# Nanobody mutations against the thioesterase PaaI

The target was acyl-coenzyme A thioesterase PaaI from Escherichia coli.

Target sequence: SHKAWQNAHAMYENDACAKALGIDIISMDEGFAVVTMTVTAQMLNGHQSCHGGQLFSLADTAFAYACNSQGLAAVASACTIDFLRPGFAGDTLTATAQVRHQGKQTGVYDIEIVNQQQKTVALFRGKSHRIGGTITGEA

Starting nanobody, numbered sequentially along the chain: QVQLVETGGGLVQPGGSLRLSCTASGFFVSLTTMNWVRQAPGKGLEWLSGIRASGGTGYYADSVKGRFTISRDNAKNTLYLQMNSLQPDDTAVYFCARLPNGDVNSPLDYWGQGTQVTVSS

Backbone model:
């Protein structure tokens, strides 16, 4: 939606982490975000696979854009991640965030990371907490 | 709905210059990596240049490095390719594209319709 994209645009402007990781915002809707990241050599652990912390950051970015997509400012309160398949240098990883439940103050979102072969790399569940205020200042 | 519209192609003599433009709608070019790709007659797709969402200078295929410059105007949601020192083998249809990994088979890629560049005497 137009509102979801405007909120994403406002958030990305100062999102030093997403920029440093090379995360692109591909799709936005209410309670929904798709983001991508290419695994670089600098992201590899000692076993030559993508570091779990980098996978977490990708999923958390998708989560953040989804839970702020309606404009009410929200932060993560709890997150869990299951690592199911390694990522390798050169892989394009896609994280898709979808709302499962949104109450007044808290929400629950599922995020799946897949690789370029559409195989699941990680599953992530985020719990959001609305902190008051808006992303763009729109009433 | 995502749309990419290329303009600025045409006929130019060898050694000439052209600037291509690509106007995007349905998303912001500032939030994603944007690319130029070309297809010469009877040839496959050739990736030419990209510019990351984080900004900075563009990056280029060796075949065009030093002759082509990618840039963008985020306020106009527009991508540019400045092409200098054009030669007959630069003749092609030029596309702007959102290619998350340069992979033309990605379900998340979007392409413009292309603009024809012809370099001949």
């Amino acid at each position: 939606s137009h509102k979801a994209w405007q909120n994403a645009h406002a958030m990305y402007e100062n999102d030093a982490c997403a920029k440093a990781l090379g995360i692109d915002i591909i799709s936005m809707d209410e309670g929904f975000a798709v983001v991508t990241m290419t695994v670089t050599a600098q992201m590899l652990n000692g076993h030559q696979s993508c570091h779990g912390g980098q996978l977490f950051s990708l999923a958390d970015t998708a989560f953040a854009y989804a839970c702020n997509s309606q404009g009410l400012a929200a932060v993560a309160s709890a997150c869990t991640i299951d690592f199911l398949r390694p990522g390798f240098a050169g892989d394009t990883l896609t994280a898709t965030a979808q709302v499962r439940h949104q109450g007044k103050q808290t929400g629950v979102y599922d995020i799946e990371i897949v690789n370029q072969q559409q195989k699941t790399v990680a599953l992530f569940r985020g719990k959001s907490h609305r902190i008051g205020g808006t992303i763009t200042g729109e009433a | 709905q995502v749309q990419l519209v290329e303009t600025g192609g045409g006929l130019v003599q060898p050694g000439g210059s052209l600037r291509l433009s690509c106007t995007a709608s349905g998303f912001f070019v500032s939030l994603t990596t944007m690319n130029w790709v070309r297809q010469a007659p009877g040839k496959g797709l050739e990736w030419l240049s990209g510019i990351r969402a984080s900004g900075g200078t563009g990056y280029y295929a060796d075949s065009v490095k030093g002759r082509f410059t990618i840039s963008r105007d985020n306020a106009k949601n527009t991508l540019y390719l400045q092409m200098n020192s054009l030669q007959p083998d630069d003749t092609a249809v030029y596309f702007c594209a959102r290619l998350p990994n340069g992979d033309v088979n990605s379900p998340l890629d979007y392409w413009g319709q292309g603009t024809q560049v012809t370099v001949s005497s």

All structures and binding outcomes here were computed, not measured.

1. G26→V, in the binder's CDR1, was predicted to boost binding over the starting design. Glycine had only grazed W5, in a helix of the target, whereas valine packed against it. A small branched hydrocarbon suits the broad ring of tryptophan, and this contact probably outweighed the packing lost between binder P100 and target T36. The design became the template, the best sequence so far and the base for further mutations.

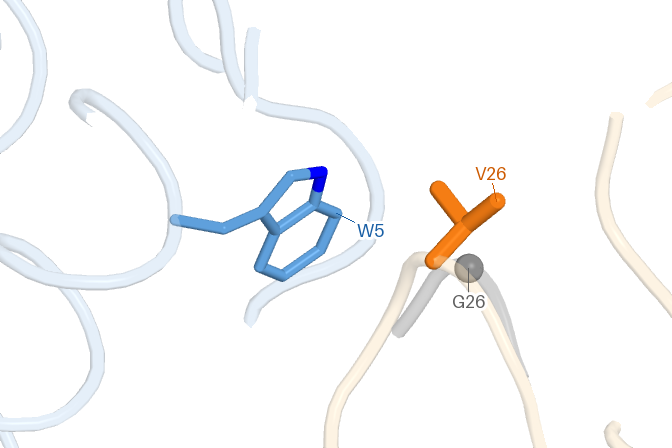
G26→V beside target W5, with the old side chain in gray, the new one in orange and the target in blue. Throughout, dashed lines are the polar contacts of just the one model drawn; a bond that most other predictions lack is treated as absent in the text.

2. F28→L in CDR1 and P100→H in CDR3 together gave a large predicted loss. In the template, binder F28 lay against target W5 and H9, and binder P100 against I26 on a target strand. The mutant could not be placed reliably on the target, so its contacts were unknown. Removing an aromatic ring from the helix surface or putting a polar ring beside isoleucine could each have been costly, but this design could not separate the two. Neither mutation was kept.

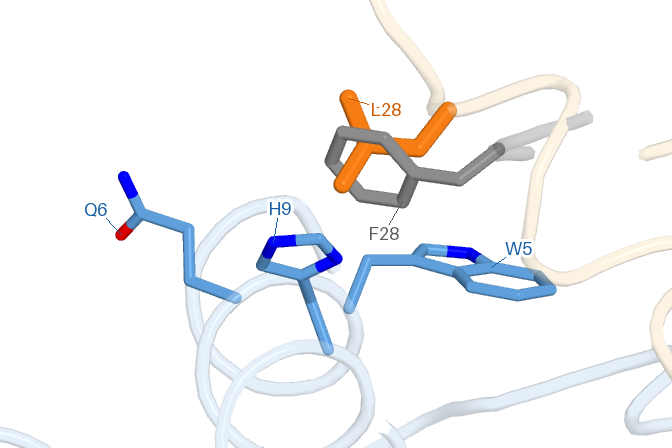
F28→L with target W5, Q6 and H9.

3. With N101→G in CDR3, predicted affinity increased slightly. Asparagine had made only marginal contact with target T92, while glycine formed a hydrogen bond to that strand residue through its backbone. Glycine allows backbone angles that most residues resist, which may have let the loop settle closer. G101 joined V26 in the template.

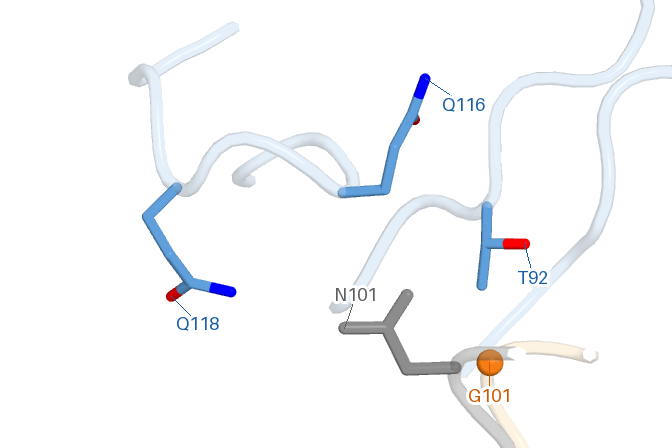
N101→G with target T92, Q116 and Q118.

4. Combining F27→W in CDR1 with G101→T in CDR3 was expected to hurt binding badly. Binder F27 had rested on target W5, and the backbone of binder G101 had bonded to target T92. No dependable binding arrangement emerged for the mutant. The larger tryptophan might have crowded the helix, or the branched threonine might have restricted the loop, but neither could be blamed individually. The template stayed as it was.

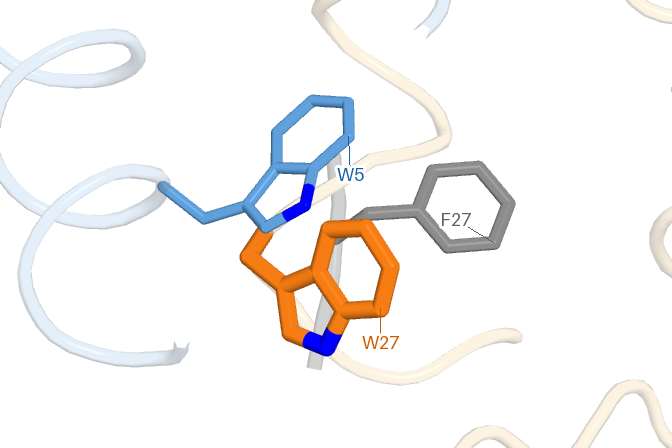
F27→W near target W5, with the old binder laid onto the new pose.

5. Predicted affinity decreased sharply with L31→S in CDR1 and R98→L in CDR3. Binder L31 had nestled among target W5, A8, H9, Y12 and I25, and its backbone had hydrogen-bonded to that of I25. Binder R98 had packed against target I26 and bonded to its backbone. The mutant's position was too uncertain to assign new contacts. Serine lacks leucine's hydrophobic bulk, and a leucine side chain cannot donate arginine's hydrogen bonds, so either mutation was a plausible cause. Both were discarded.

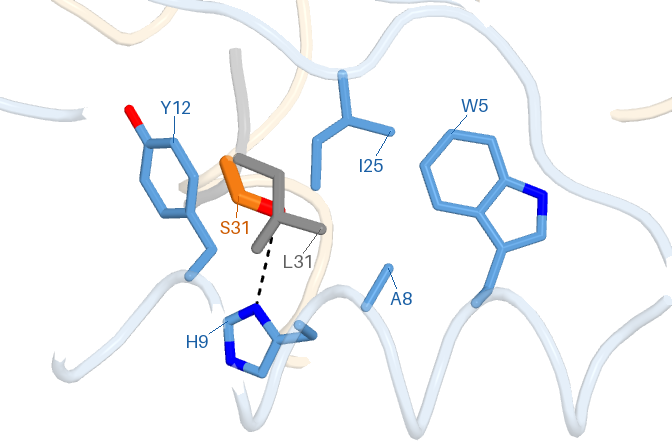
L31→S with target W5, A8, H9, Y12 and I25.

6. P100→N in CDR3 was predicted to diminish binding. Proline had packed against target I26, but asparagine gave up that contact and merely brushed target T36, T92 and T94. New packing appeared elsewhere, from binder D103 and V104 to target Q116 and from binder L108 to target S27, without making up the difference. A polar amide seemed a poor substitute for a nonpolar ring next to isoleucine, and the template kept P100.

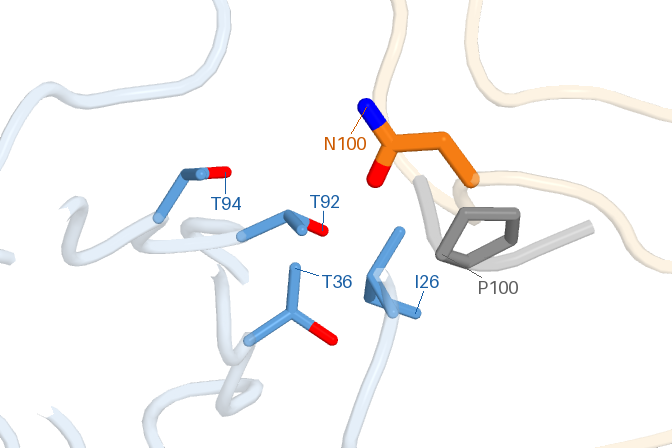
P100→N with target I26, T36, T92 and T94.

7. A53→G in CDR2 brought a predicted loss. Alanine had sat against Y12 in a target helix, whereas glycine only skimmed target Y12 and D24. Binder R52 gained packing and a hydrogen bond to the backbone of target G22, and binder P100 regained contact with target T36, yet these did not compensate. Even a methyl group against an aromatic ring appeared to matter, although greater loop flexibility could also have contributed. A53 was retained.

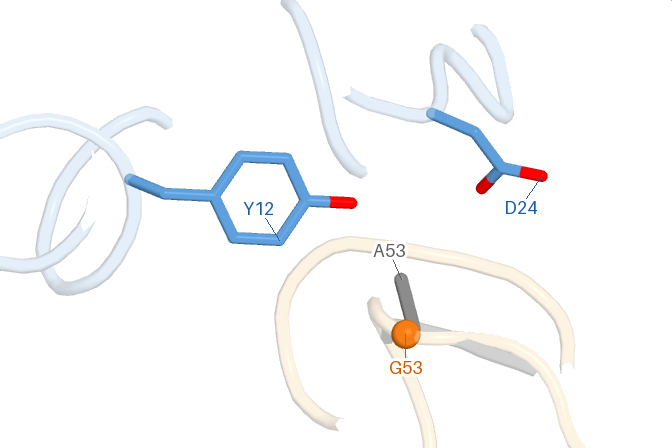
A53→G with target Y12 and D24.

8. L108→D in CDR3 was expected to hurt. Leucine had packed against target I26, and aspartate made no consistent contact with the target. A short, charged side chain favors water over a hydrocarbon neighbor, so lost hydrophobic packing was the likely explanation. The mutation was not carried forward.

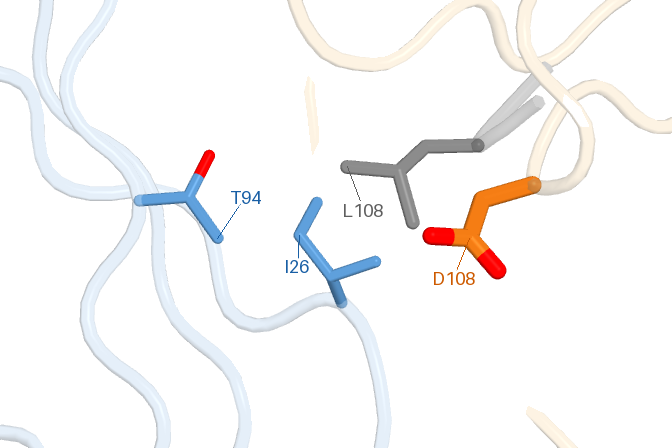
L108→D with target I26 and T94.

9. V26→G, which restored the starting residue in CDR1, decreased predicted affinity. Valine's packing against target W5 gave way to a hydrogen bond from the glycine backbone to the same residue, and binder S54 lost its contact with target K19. The hydrogen bond apparently did not replace the value of the packing. This agreed with design 1, and V26 stayed.

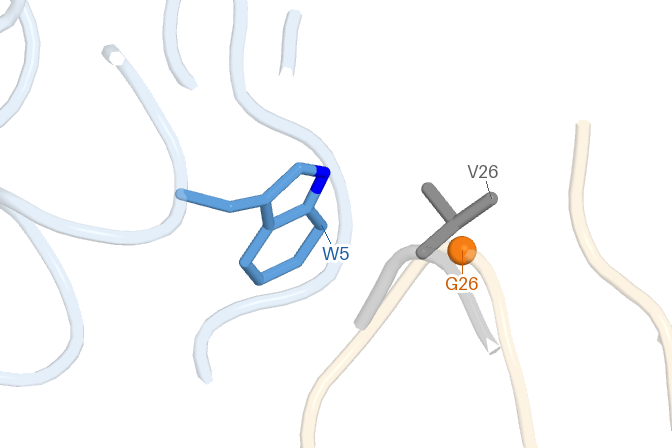
V26→G beside target W5.

10. V26→M, at the same binder position, was predicted to diminish binding. Like glycine, methionine formed a backbone hydrogen bond to target W5 in place of valine's packing. Hydrophobic character alone therefore seemed insufficient: the compact, branched valine probably fitted the ring better than a long, flexible chain or no side chain at all. The template was unchanged.

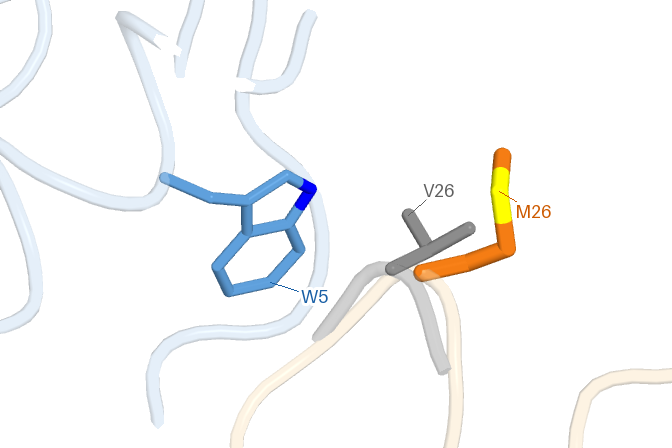
V26→M beside target W5.

11. A large predicted loss followed R98→Y in CDR3. Arginine had both packed against target I26 and hydrogen-bonded to its backbone, and with tyrosine the binder had no trustworthy placement. Arginine carries hydrogen-bond donors at the end of a flexible, partly nonpolar arm, a geometry that a rigid ring probably could not reproduce. The position was thus sensitive on its own, though this did not settle which mutation had mattered in design 5. R98 remained.

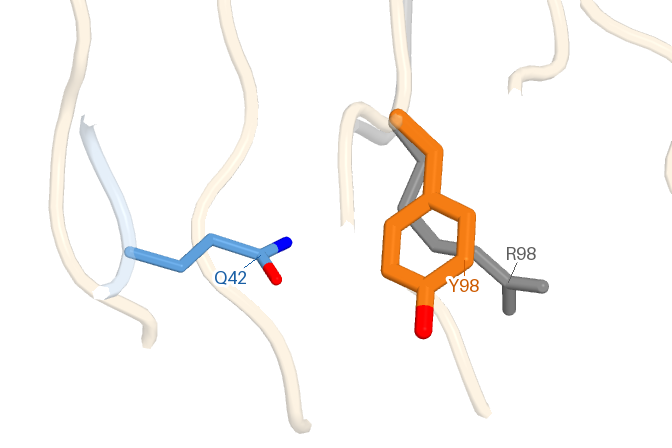
R98→Y with target Q42, the old binder laid onto the new pose.

12. Predicted affinity decreased with L108→T in CDR3. Threonine held no stable contact with the target where leucine had reached target I26, and the packing of binder V26 on target W5 also disappeared. Since neutral threonine and charged aspartate both fell short, charge alone could not explain this position. The likelier need was a nonpolar side chain with enough reach, and the template kept leucine.

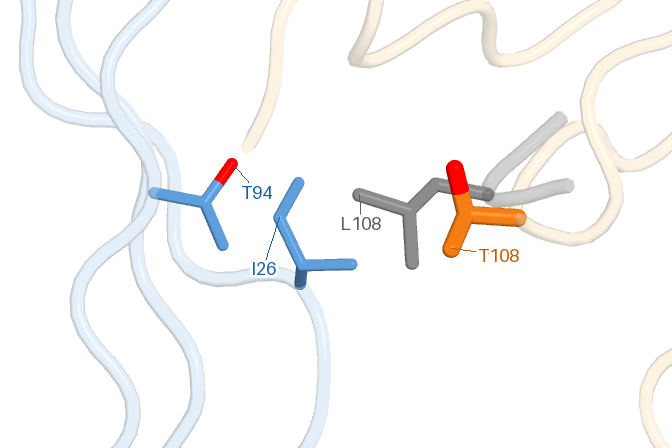
L108→T with target I26 and T94.

13. T32→Y in CDR1 was expected to hurt binding severely. Threonine had lain against D24 on a target strand, while the tyrosine variant was modelled too uncertainly for its contacts to be read. In the starting design, the flanking binder residues L31 and T33 had hydrogen-bonded to target I25 and D24, respectively. The chains thus ran close together here, and there may have been no room for a bulky ring. The mutation was dropped.

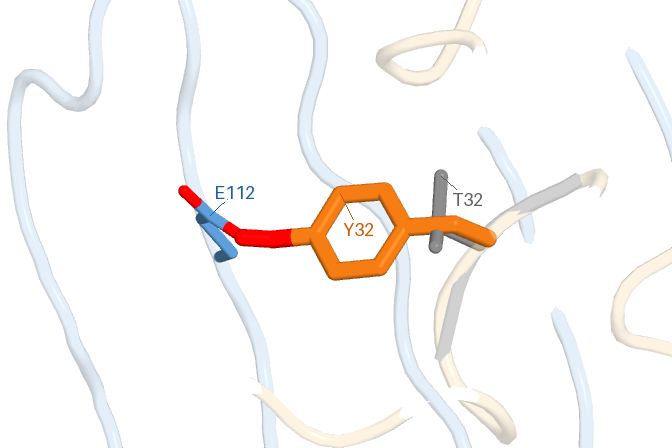
T32→Y with target E112, the old binder laid onto the new pose.

14. F28→L, this time alone, gave a slight predicted loss. Leucine kept phenylalanine's packing against target W5 but not against target H9. Binder V26 traded its packing on W5 for a backbone hydrogen bond, and binder R98 stopped packing against target I26. Meanwhile, the backbone of binder S54 bonded to target Y12, and binder V104 met target Q116. Leucine seemed a partial substitute for the larger ring, which suggested that the large loss in design 2 came from P100→H or from the combination. F28 stayed in the template.

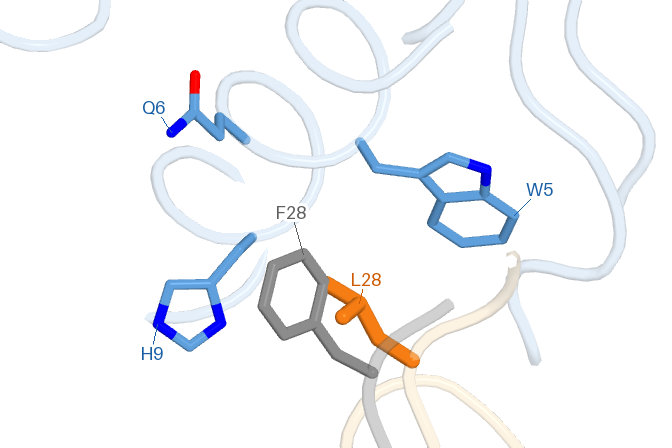
F28→L as a single mutation, with target W5, Q6 and H9.

15. P100→V and V104→I, both in CDR3, were together predicted to boost binding. Binder V100 preserved proline's packing against target I26 and added target T36. Binder position 104 had no consistent target contact as either valine or isoleucine, and binder S54 lost its contact with target K19. The contacts pointed to broader nonpolar packing at position 100 as a possible reason, but neither mutation was tested alone, so the gain belonged to the pair. Both were carried forward.

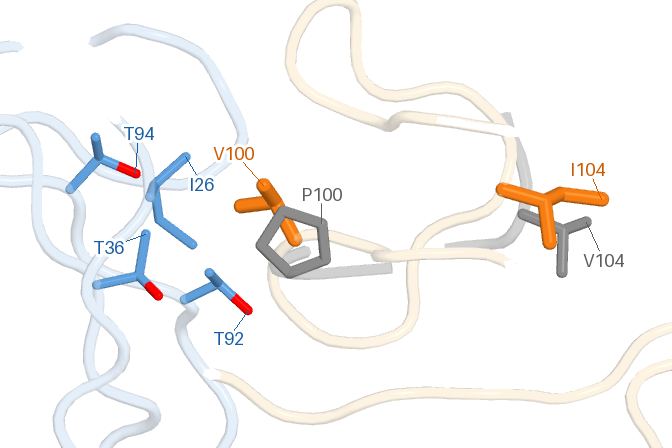
P100→V and V104→I with target I26, T36, T92 and T94.

Design 15 was the best overall, carrying G26→V, P100→V, N101→G and V104→I. Its predicted binding was far better than that of the starting nanobody, and its interface was modelled with moderate confidence.

Final sequence: QVQLVETGGGLVQPGGSLRLSCTASVFFVSLTTMNWVRQAPGKGLEWLSGIRASGGTGYYADSVKGRFTISRDNAKNTLYLQMNSLQPDDTAVYFCARLVGGDINSPLDYWGQGTQVTVSS

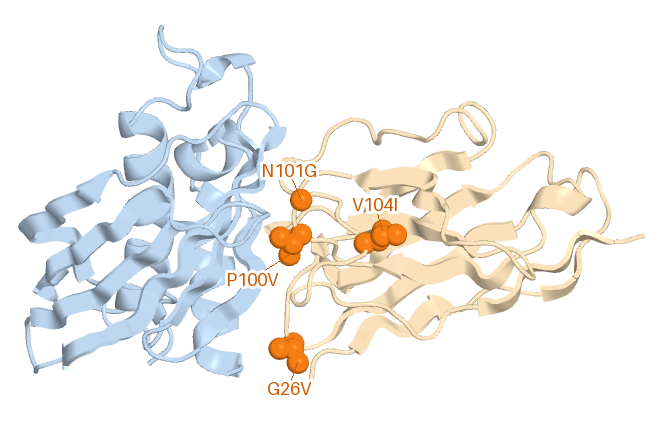
The whole final complex, with the target in pale blue, the binder in pale orange and the side chains that differ from the start as orange spheres.

On the target's helical surface, the predictions favored nonpolar side chains of the appropriate shape. Binder V26, F27 and F28 gathered around target W5, with F28 also reaching H9, while binder L31 spanned target W5, A8, H9 and Y12 and the strand residue I25. Valine was preferred to glycine or methionine at binder position 26, phenylalanine narrowly to leucine at 28, and alanine to glycine at 53, against target Y12. The case for F27 and L31 rested on their contacts and on paired mutations only.

Along the target's strands, the predictions favored hydrogen bonds alongside hydrophobic packing. The small, polar binder residues T32 and T33 bonded to target D24, and binder R98 to the backbone of target I26. Binder R98, V100 and L108 all packed against that isoleucine. Glycine was slightly preferred to asparagine at binder position 101, although its bond to target T92 was not among the final contacts. The substitutions to avoid, by these predictions, were tyrosine at binder positions 32 and 98, short polar or charged residues at 100 and 108, and glycine at 26 and 53.